The starting design was a nanobody (VHH) set against an SCP2 sterol-binding domain-containing protein from Clostridia.

Target sequence: MTYEQVVAKVKAKFADADASSIEGTQAIQINLEGKNVEGIFYIEAKDGKVNVEPYDYHDNWATVTIAPTNLLKILDGKLDPAAAYAADKVVINGSADAVMRILKLAK

Starting nanobody: QVQLQESGGGLVQAGGSLRLSCAASGTIFNILFMGWYRQAPGKEREFVATIFSDGSIFYADSVKGRFTISRDNAKNTVYLQMNSLKPEDTAVYYCAVEAYTDSSRRDTRRYWGQGTQVTVSS

The predicted pose of the binder on its target:
């Protein structure tokens, strides 16, 4: 699986996400760290919608380092993001709470 | 600025029980979760159990059905009731607390205790 394939799957998971519960603009930076798959993208909750773009984000609430397989399990509902964080399957710098809120918006 | 104090470790025979406690003190702006991790000699630290501020509870598969996590929010104290202990449960048990770093309640940090030894003899 390539970086571009991972980002495309993530975009699909948030395409119809409802971020109306998110106050203001909240974003997390994702750093993919897996064998043969590395790269960055952001997930931004703004104006009731979620935007996923392959760029650095200014003023993100958190930076998340995660293997692509664990990220996709979380977005598929096969791994609870809180459980994954507590079990050290994801490294978070910044707001762990924002990471949980945003990742749970996936459909 | 968050200080954690574990207690309740010790030596116990296989099949026995122990109850661990961990009290959080210092400057605390709200706790996201409290939990327990353990490290056996020569191994990496592993997750045991957590309880989140919303009441969600998660366990490692190796301890499900034998260990119970609980908390007393008024005392900022987390407990781990360990039943049906096995020699494989022998480790240093660490308390962890994830808490907000200031009053803005935006950023969190994980704080660690110094650990308490649990030894399960056959």
């Amino acid at each position: 699986m390539t970086y571009e394939q991972v980002v495309a799957k993530v975009k699909a998971k948030f395409a119809d996400a409802d971020a109306s519960s998110i106050e203001g603009t909240q974003a997390i930076q994702i750093n993919l760290e897996g064998k043969n798959v590395e790269g960055i993208f952001y997930i931004e909750a703004k104006d009731g919608k979620v935007n996923v773009e392959p760029y650095d984000y200014h003023d993100n609430w958190a930076t998340v380092t995660i293997a692509p397989t664990n990220l996709l399990k979380i977005l598929d509902g096969k791994l609870d993001p809180a459980a994954a964080y507590a079990a050290d399957k994801v490294v978070i710098n910044g707001s762990a709470d924002a990471v949980m809120r945003i990742l749970k918006l996936a459909k | 600025q968050v200080q954690l104090q574990e207690s309740g470790g010790g030596l116990v025979q296989a099949g026995g029980s122990l109850r661990l406690s961990c009290a959080a003190s210092g400057t605390i702006f709200n706790i996201l979760f409290m939990g327990w991790y353990r490290q056996a000699p020569g191994k990496e630290r592993e997750f045991v159990a957590t309880i989140f501020s919303d009441g969600s509870i998660f366990y490692a598969d190796s301890v499900k059905g034998r260990f119970t996590i609980s908390r007393d929010n008024a005392k900022n104290t987390v407990y781990l009731q360990m039943n049906s202990l096995k020699p494989e449960d022998t480790a240093v048990y660490y308390c962890a607390v994830e808490a907000y770093t200031d009053s803005s309640r935006r950023d969190t940090r994980r704080y660690w205790g110094q650990g308490t030894q649990v030894t399960v003899s056959s």

Residues are numbered sequentially along each chain, without an antibody numbering scheme. All structures and binding effects here were computed, and none was measured in an experiment.

The nanobody sat across a helical patch of the target and its neighboring loops. Framework residues Y37 and F47, with T50 and F52 of CDR2, gathered around target A86, while binder F58 covered target D80, A82 and A83. Target Y85 lay against binder F33 and hydrogen-bonded to binder E98. Elsewhere in CDR3, Y100 hydrogen-bonded to target D97, R106 reached target W61 and S95, and R110 formed a salt bridge with target D88.

Each design changed the best nanobody so far, called the template, and was compared with it.

## Design 1

L32F/F58Y/R110A was expected to hurt binding. The nanobody could no longer be placed reliably, so its new contacts were unknown. Previously, L32 in CDR1 had grazed target A96 and D97, F58 had covered target D80, A82 and A83, and R110 had paired with target D88. Alanine cannot form that salt bridge, but the simultaneous changes left the cause open. The starting design remained the template.

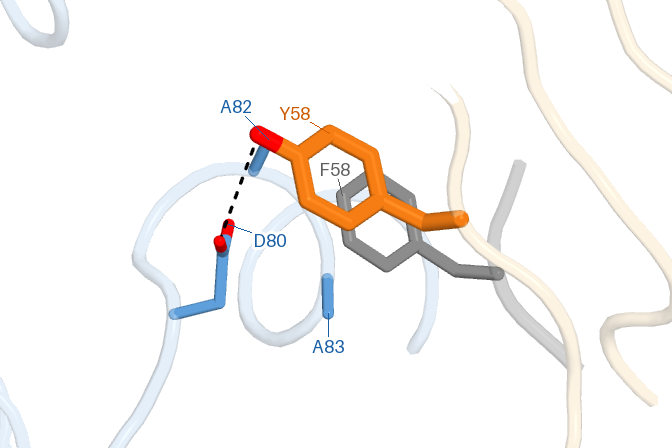
F58Y near target D80, A82 and A83, with the old side chain gray, the new one orange and target residues blue. Here and below, any dashes link polar atoms that lie close in one sampled model; the description keeps to bonds found in a majority of the models.

## Design 2

With F29S/F52Y, the modelled interface improved. Position 29 in CDR1 made no lasting target contact before or after. Binder F52 had rested on target A82 and A86, whereas Y52 touched target A82 and M100 and hydrogen-bonded to the A82 backbone. The added hydroxyl may have helped, although neither change was tested alone. Both entered the template.

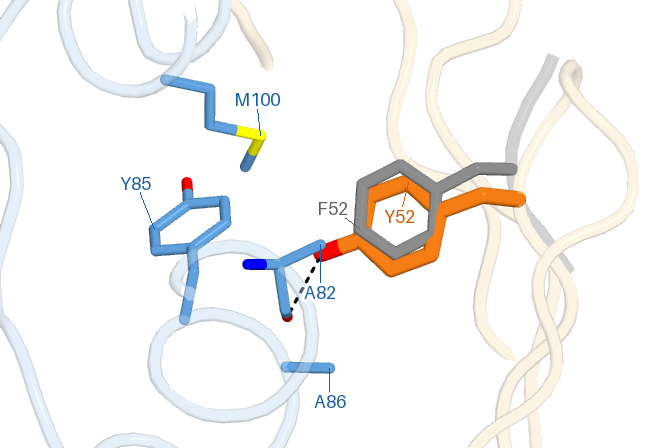
F52Y beside target A82, Y85, A86 and M100.

## Design 3

L32E was predicted to weaken binding greatly. In the template, L32 leaned on the ring of target Y85; with glutamate, no dependable pose emerged. A charged carboxylate probably made a poor substitute for a hydrophobic contact, especially near the acidic target D97. Leucine stayed.

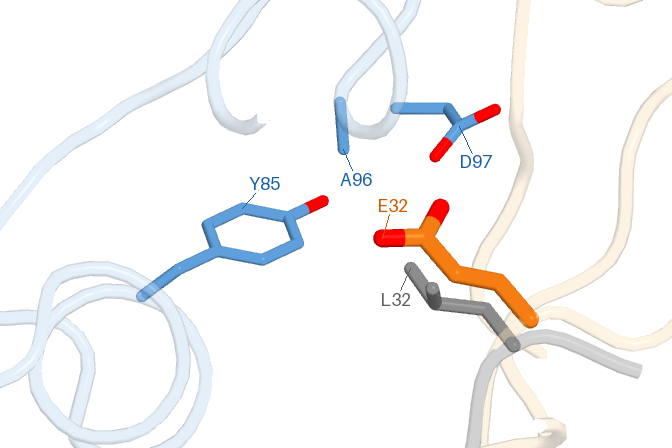
L32E with target Y85, A96 and D97.

## Design 4

The modelled interface deteriorated sharply with R106M/R110L, and the nanobody's position became uncertain. R106 had lain against target W61 and made a backbone hydrogen bond with target S95, while R110 had paired with target D88. Both replacements removed positive charge facing an acidic surface, but their effects could not be separated. Neither was kept.

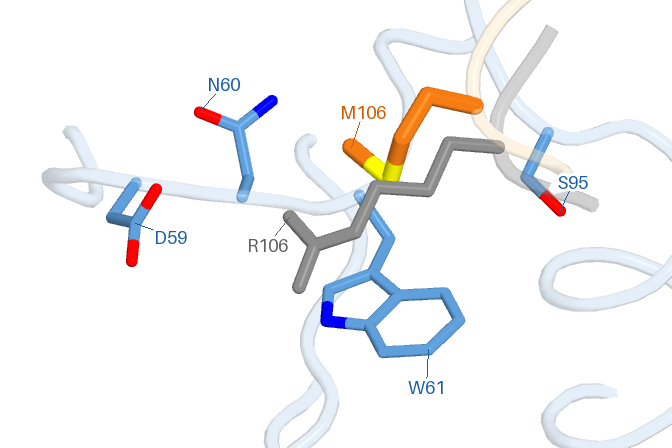
R106M, overlaid on the earlier pose, near target D59, N60, W61 and S95.

## Design 5

R110Y was expected to hurt badly. This single CDR3 change left no trustworthy pose. Tyrosine can donate a hydrogen bond but lacks the charge for a salt bridge with target D88, suggesting that this ion pair helped anchor the nanobody. The template was unchanged.

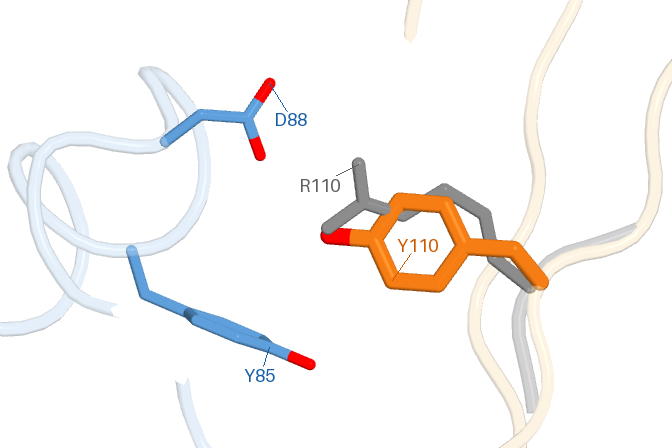
R110Y, overlaid on the earlier pose, beside target Y85 and D88.

## Design 6

S104G was predicted to strengthen binding. Neither serine nor glycine at this CDR3 position held a steady contact with the target, so contacts did not explain the gain. Glycine allows backbone angles that other residues disfavor and may have eased the loop's shape. The change was carried forward.

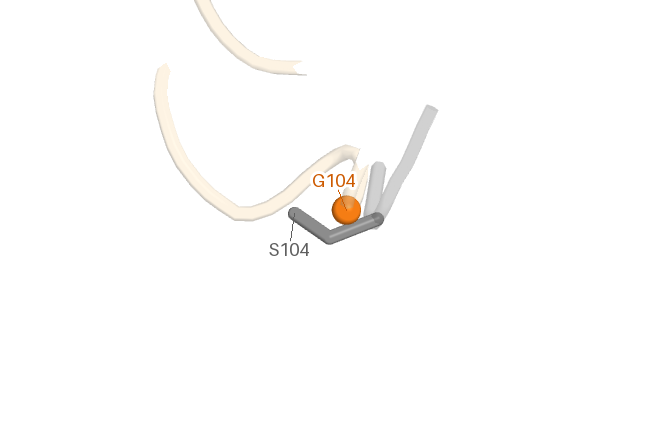
S104G, with no target residue close enough to be drawn.

## Design 7

R110Q was predicted to weaken binding severely. Once more, the nanobody had no reliable placement. Glutamine is polar and flexible, but shorter than arginine and neutral, so polarity alone seemed unable to replace the pairing with target D88. Arginine was retained.

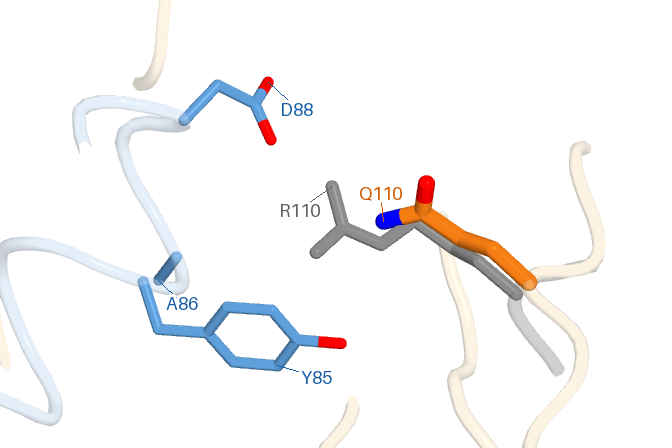
R110Q, overlaid on the earlier pose, near target Y85, A86 and D88.

## Design 8

Under Y52F/F58N, the modelled interface deteriorated markedly. Restoring phenylalanine at 52 regained contact with target A86 but gave up target M100 and the hydrogen bond to target A82. Binder N58 reached only target A83, where the ring had also covered D80 and A82. Reduced coverage of the helix was a plausible cause, though either CDR2 change could have contributed. Both were discarded.

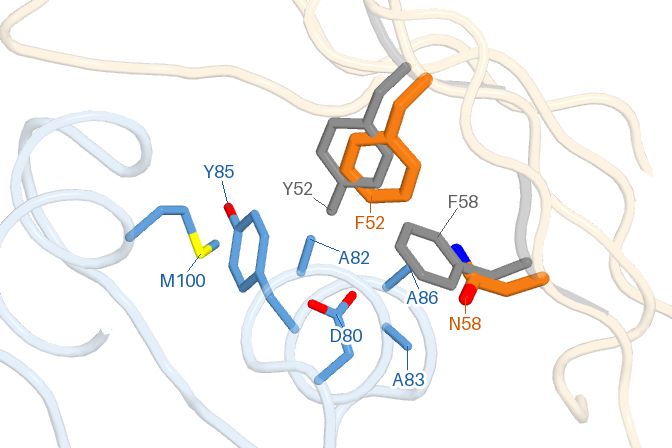
Y52F/F58N among target D80, A82, A83, Y85, A86 and M100.

## Design 9

R106I was expected to hurt. Isoleucine preserved the backbone hydrogen bond with target S95, but nestled against target G94 and S95 instead of W61. Binder Y100 also stopped resting on target D97. The short, branched side chain apparently lacked the reach or charge that suited arginine to this site, and R106 stayed.

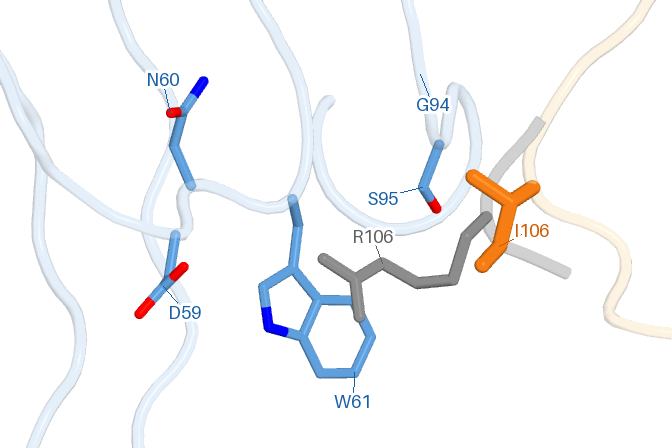
R106I near target D59, N60, W61, G94 and S95.

## Design 10

With Y52L/D107E/T108S, the modelled interface improved greatly. L52 kept contact with target A82 but lost the hydrogen bond and the contact with target M100. In CDR3, E107 settled against target G94, which aspartate had only brushed, and S108 remained marginal.

Neighboring contacts shifted too. Binder L32 gained contact with target Y85, F33 with target A86, and Y100 with target A96, while F58 left target A82 and Y100 lost its hydrogen bond to target D97. The nanobody may have seated itself better overall, but no single change could be credited. Evidently the hydrogen bond from position 52 was dispensable in this setting. All three changes entered the template.

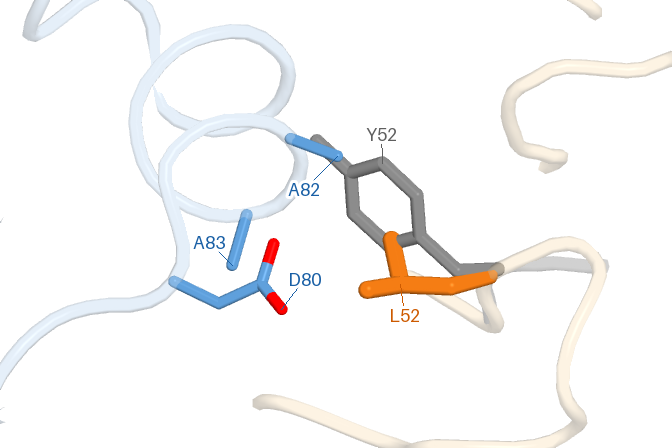
Y52L near target D80, A82 and A83, with the old binder overlaid on the new pose.

## Design 11

R106S was predicted to weaken binding. In the new template, R106 formed both a salt bridge and a backbone hydrogen bond with target D97. Serine lost these, although it still touched D97 and bonded to target S95. New hydrogen bonds from binder Y100 to target D97 and binder R105 to target N60 apparently did not compensate. As with isoleucine, a shorter, neutral residue fared worse, and it was dropped.

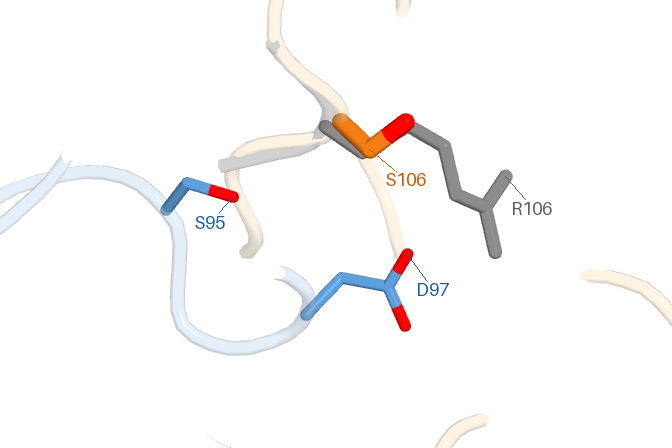
R106S beside target S95 and D97.

## Design 12

F58R was expected to hurt substantially. Phenylalanine had spanned target D80 and A83; arginine kept only A83 and brought its positive charge near target K89. Repulsion may have compounded the loss of a flat hydrophobic cover, even though binder L52 now reached target A83. The template kept F58.

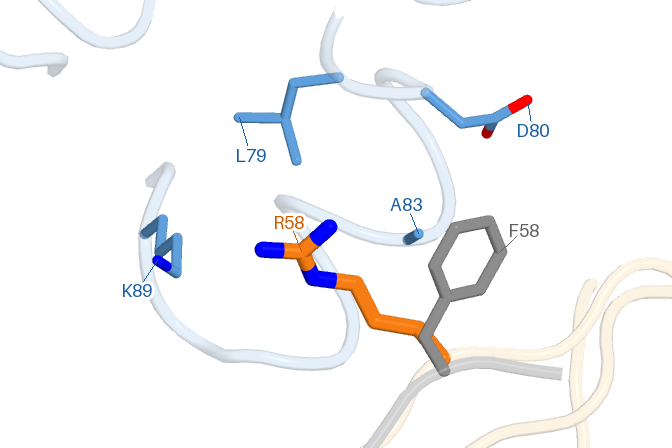
F58R among target L79, D80, A83 and K89.

## Design 13

The modelled interface deteriorated with Y100R. Arginine made a salt bridge with target D97 but lost the ring's contact with target A96. Binder R106 also lost its close fit and backbone hydrogen bond with target D97, and binder L32 left target Y85. The new ion pair thus seemed to cost more in neighboring contacts than it supplied. Tyrosine remained.

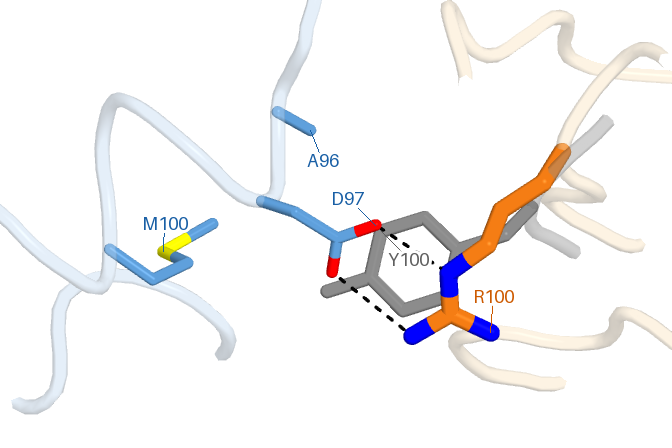
Y100R near target A96, D97 and M100.

## Design 14

L32F/R106Y/R110W was predicted to weaken binding drastically, and no credible pose was found. L32 had fitted against target A82, Y85 and M100, while R106 and R110 had paired with target D97 and D88, respectively. The rings added bulk and removed both charges, so the loss could not be assigned to one position. None was adopted.

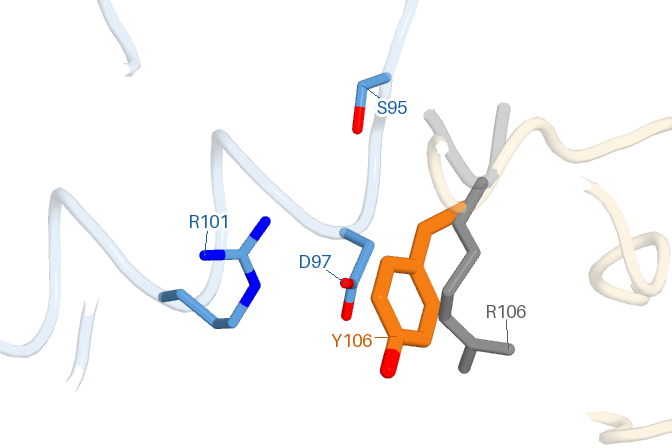
R106Y, overlaid on the earlier pose, beside target S95, D97 and R101.

## Design 15

R110W alone was expected to hurt severely. Arginine had bonded to the backbone of target Y85 as well as pairing with D88, and with tryptophan the pose was again unresolved. This change was therefore enough to produce a large predicted loss without the other two rings. The template stood.

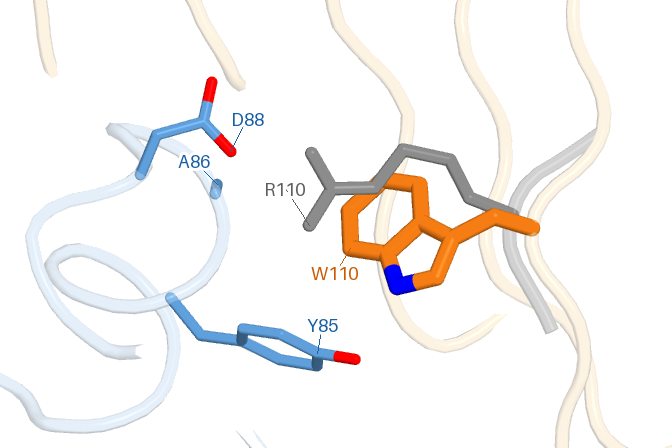
R110W, overlaid on the earlier pose, near target Y85, A86 and D88.

## Design 16

The modelled interface deteriorated steeply with L32G/E98D. Glycine gave up leucine's contacts with target A82, Y85 and M100, whereas binder D98 still touched and hydrogen-bonded to target Y85. CDR3 also rearranged, with R105 losing target D59 and W61, and R106 taking up W61. The missing leucine was the more visible loss, but shortening the acid may also have mattered. Neither change was kept.

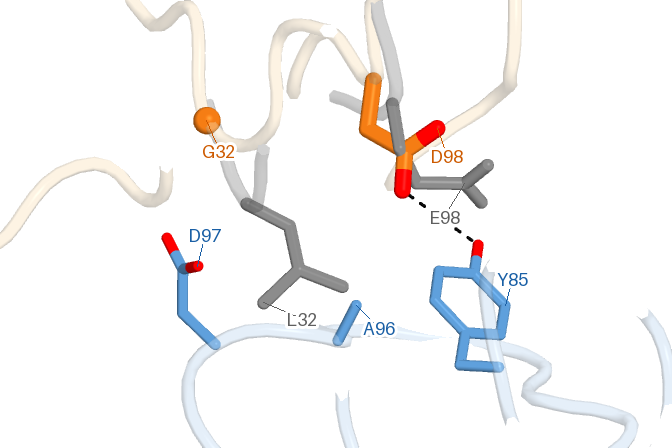
L32G/E98D near target Y85, A96 and D97, with the old binder overlaid on the new pose.

## Design 17

F33N was predicted to weaken binding greatly. This CDR1 ring had lain against target Y85 and A86, and asparagine left the nanobody without a convincing placement. A small polar amide probably could not cover that largely nonpolar patch. Phenylalanine was retained.

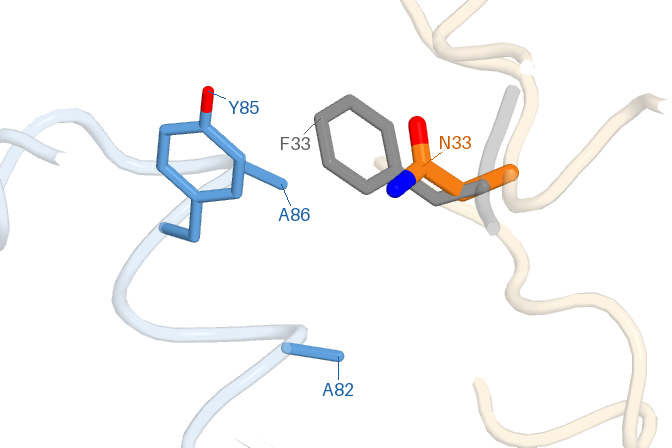
F33N, overlaid on the earlier pose, beside target A82, Y85 and A86.

## The best design

Design 10 was the best overall, differing from the start by F29S/F52L/S104G/D107E/T108S. Its interface was modelled with confidence, and its predicted binding was much stronger than the starting design's.

Final nanobody: QVQLQESGGGLVQAGGSLRLSCAASGTISNILFMGWYRQAPGKEREFVATILSDGSIFYADSVKGRFTISRDNAKNTVYLQMNSLKPEDTAVYYCAVEAYTDSGRRESRRYWGQGTQVTVSS

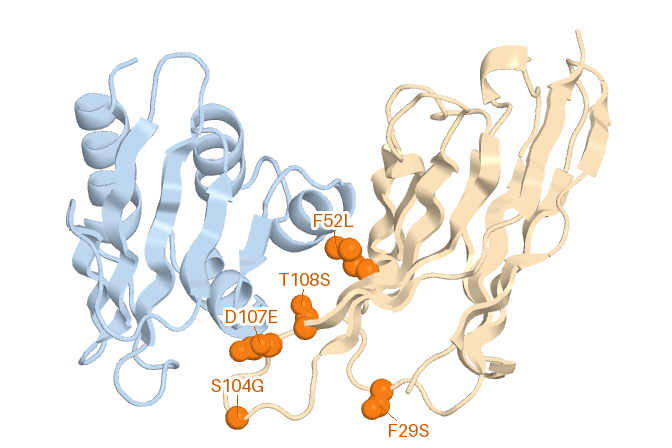
The whole final complex, with the target pale blue, the binder pale orange and side chains that differ from the start as orange spheres.

## What the target wants

The predictions favored a hydrophobic cover over target A82, A83, Y85 and A86, with leucine at binder position 32 and phenylalanine at 33 and 58. Leucine at 52 suited the best combination. Binder Y37, F47 and T50 surrounded target A86 but were never varied, and E98 supplied a hydrogen bond to target Y85.

Around this patch, the predictions favored arginines facing the target's acids. The clearest case was binder R110 with target D88, since every replacement left the pose uncertain. Binder R106 paired with target D97, and the untested R105 with target D59. Tyrosine at binder position 100 covered target A96 and D97, and glycine was preferred to serine at 104.

The predictions argued against neutral replacements at 106 and 110, charged or small polar residues in the hydrophobic cover, and positive charge near target K89. Even an added salt bridge was disfavored when it came at the expense of neighboring contacts.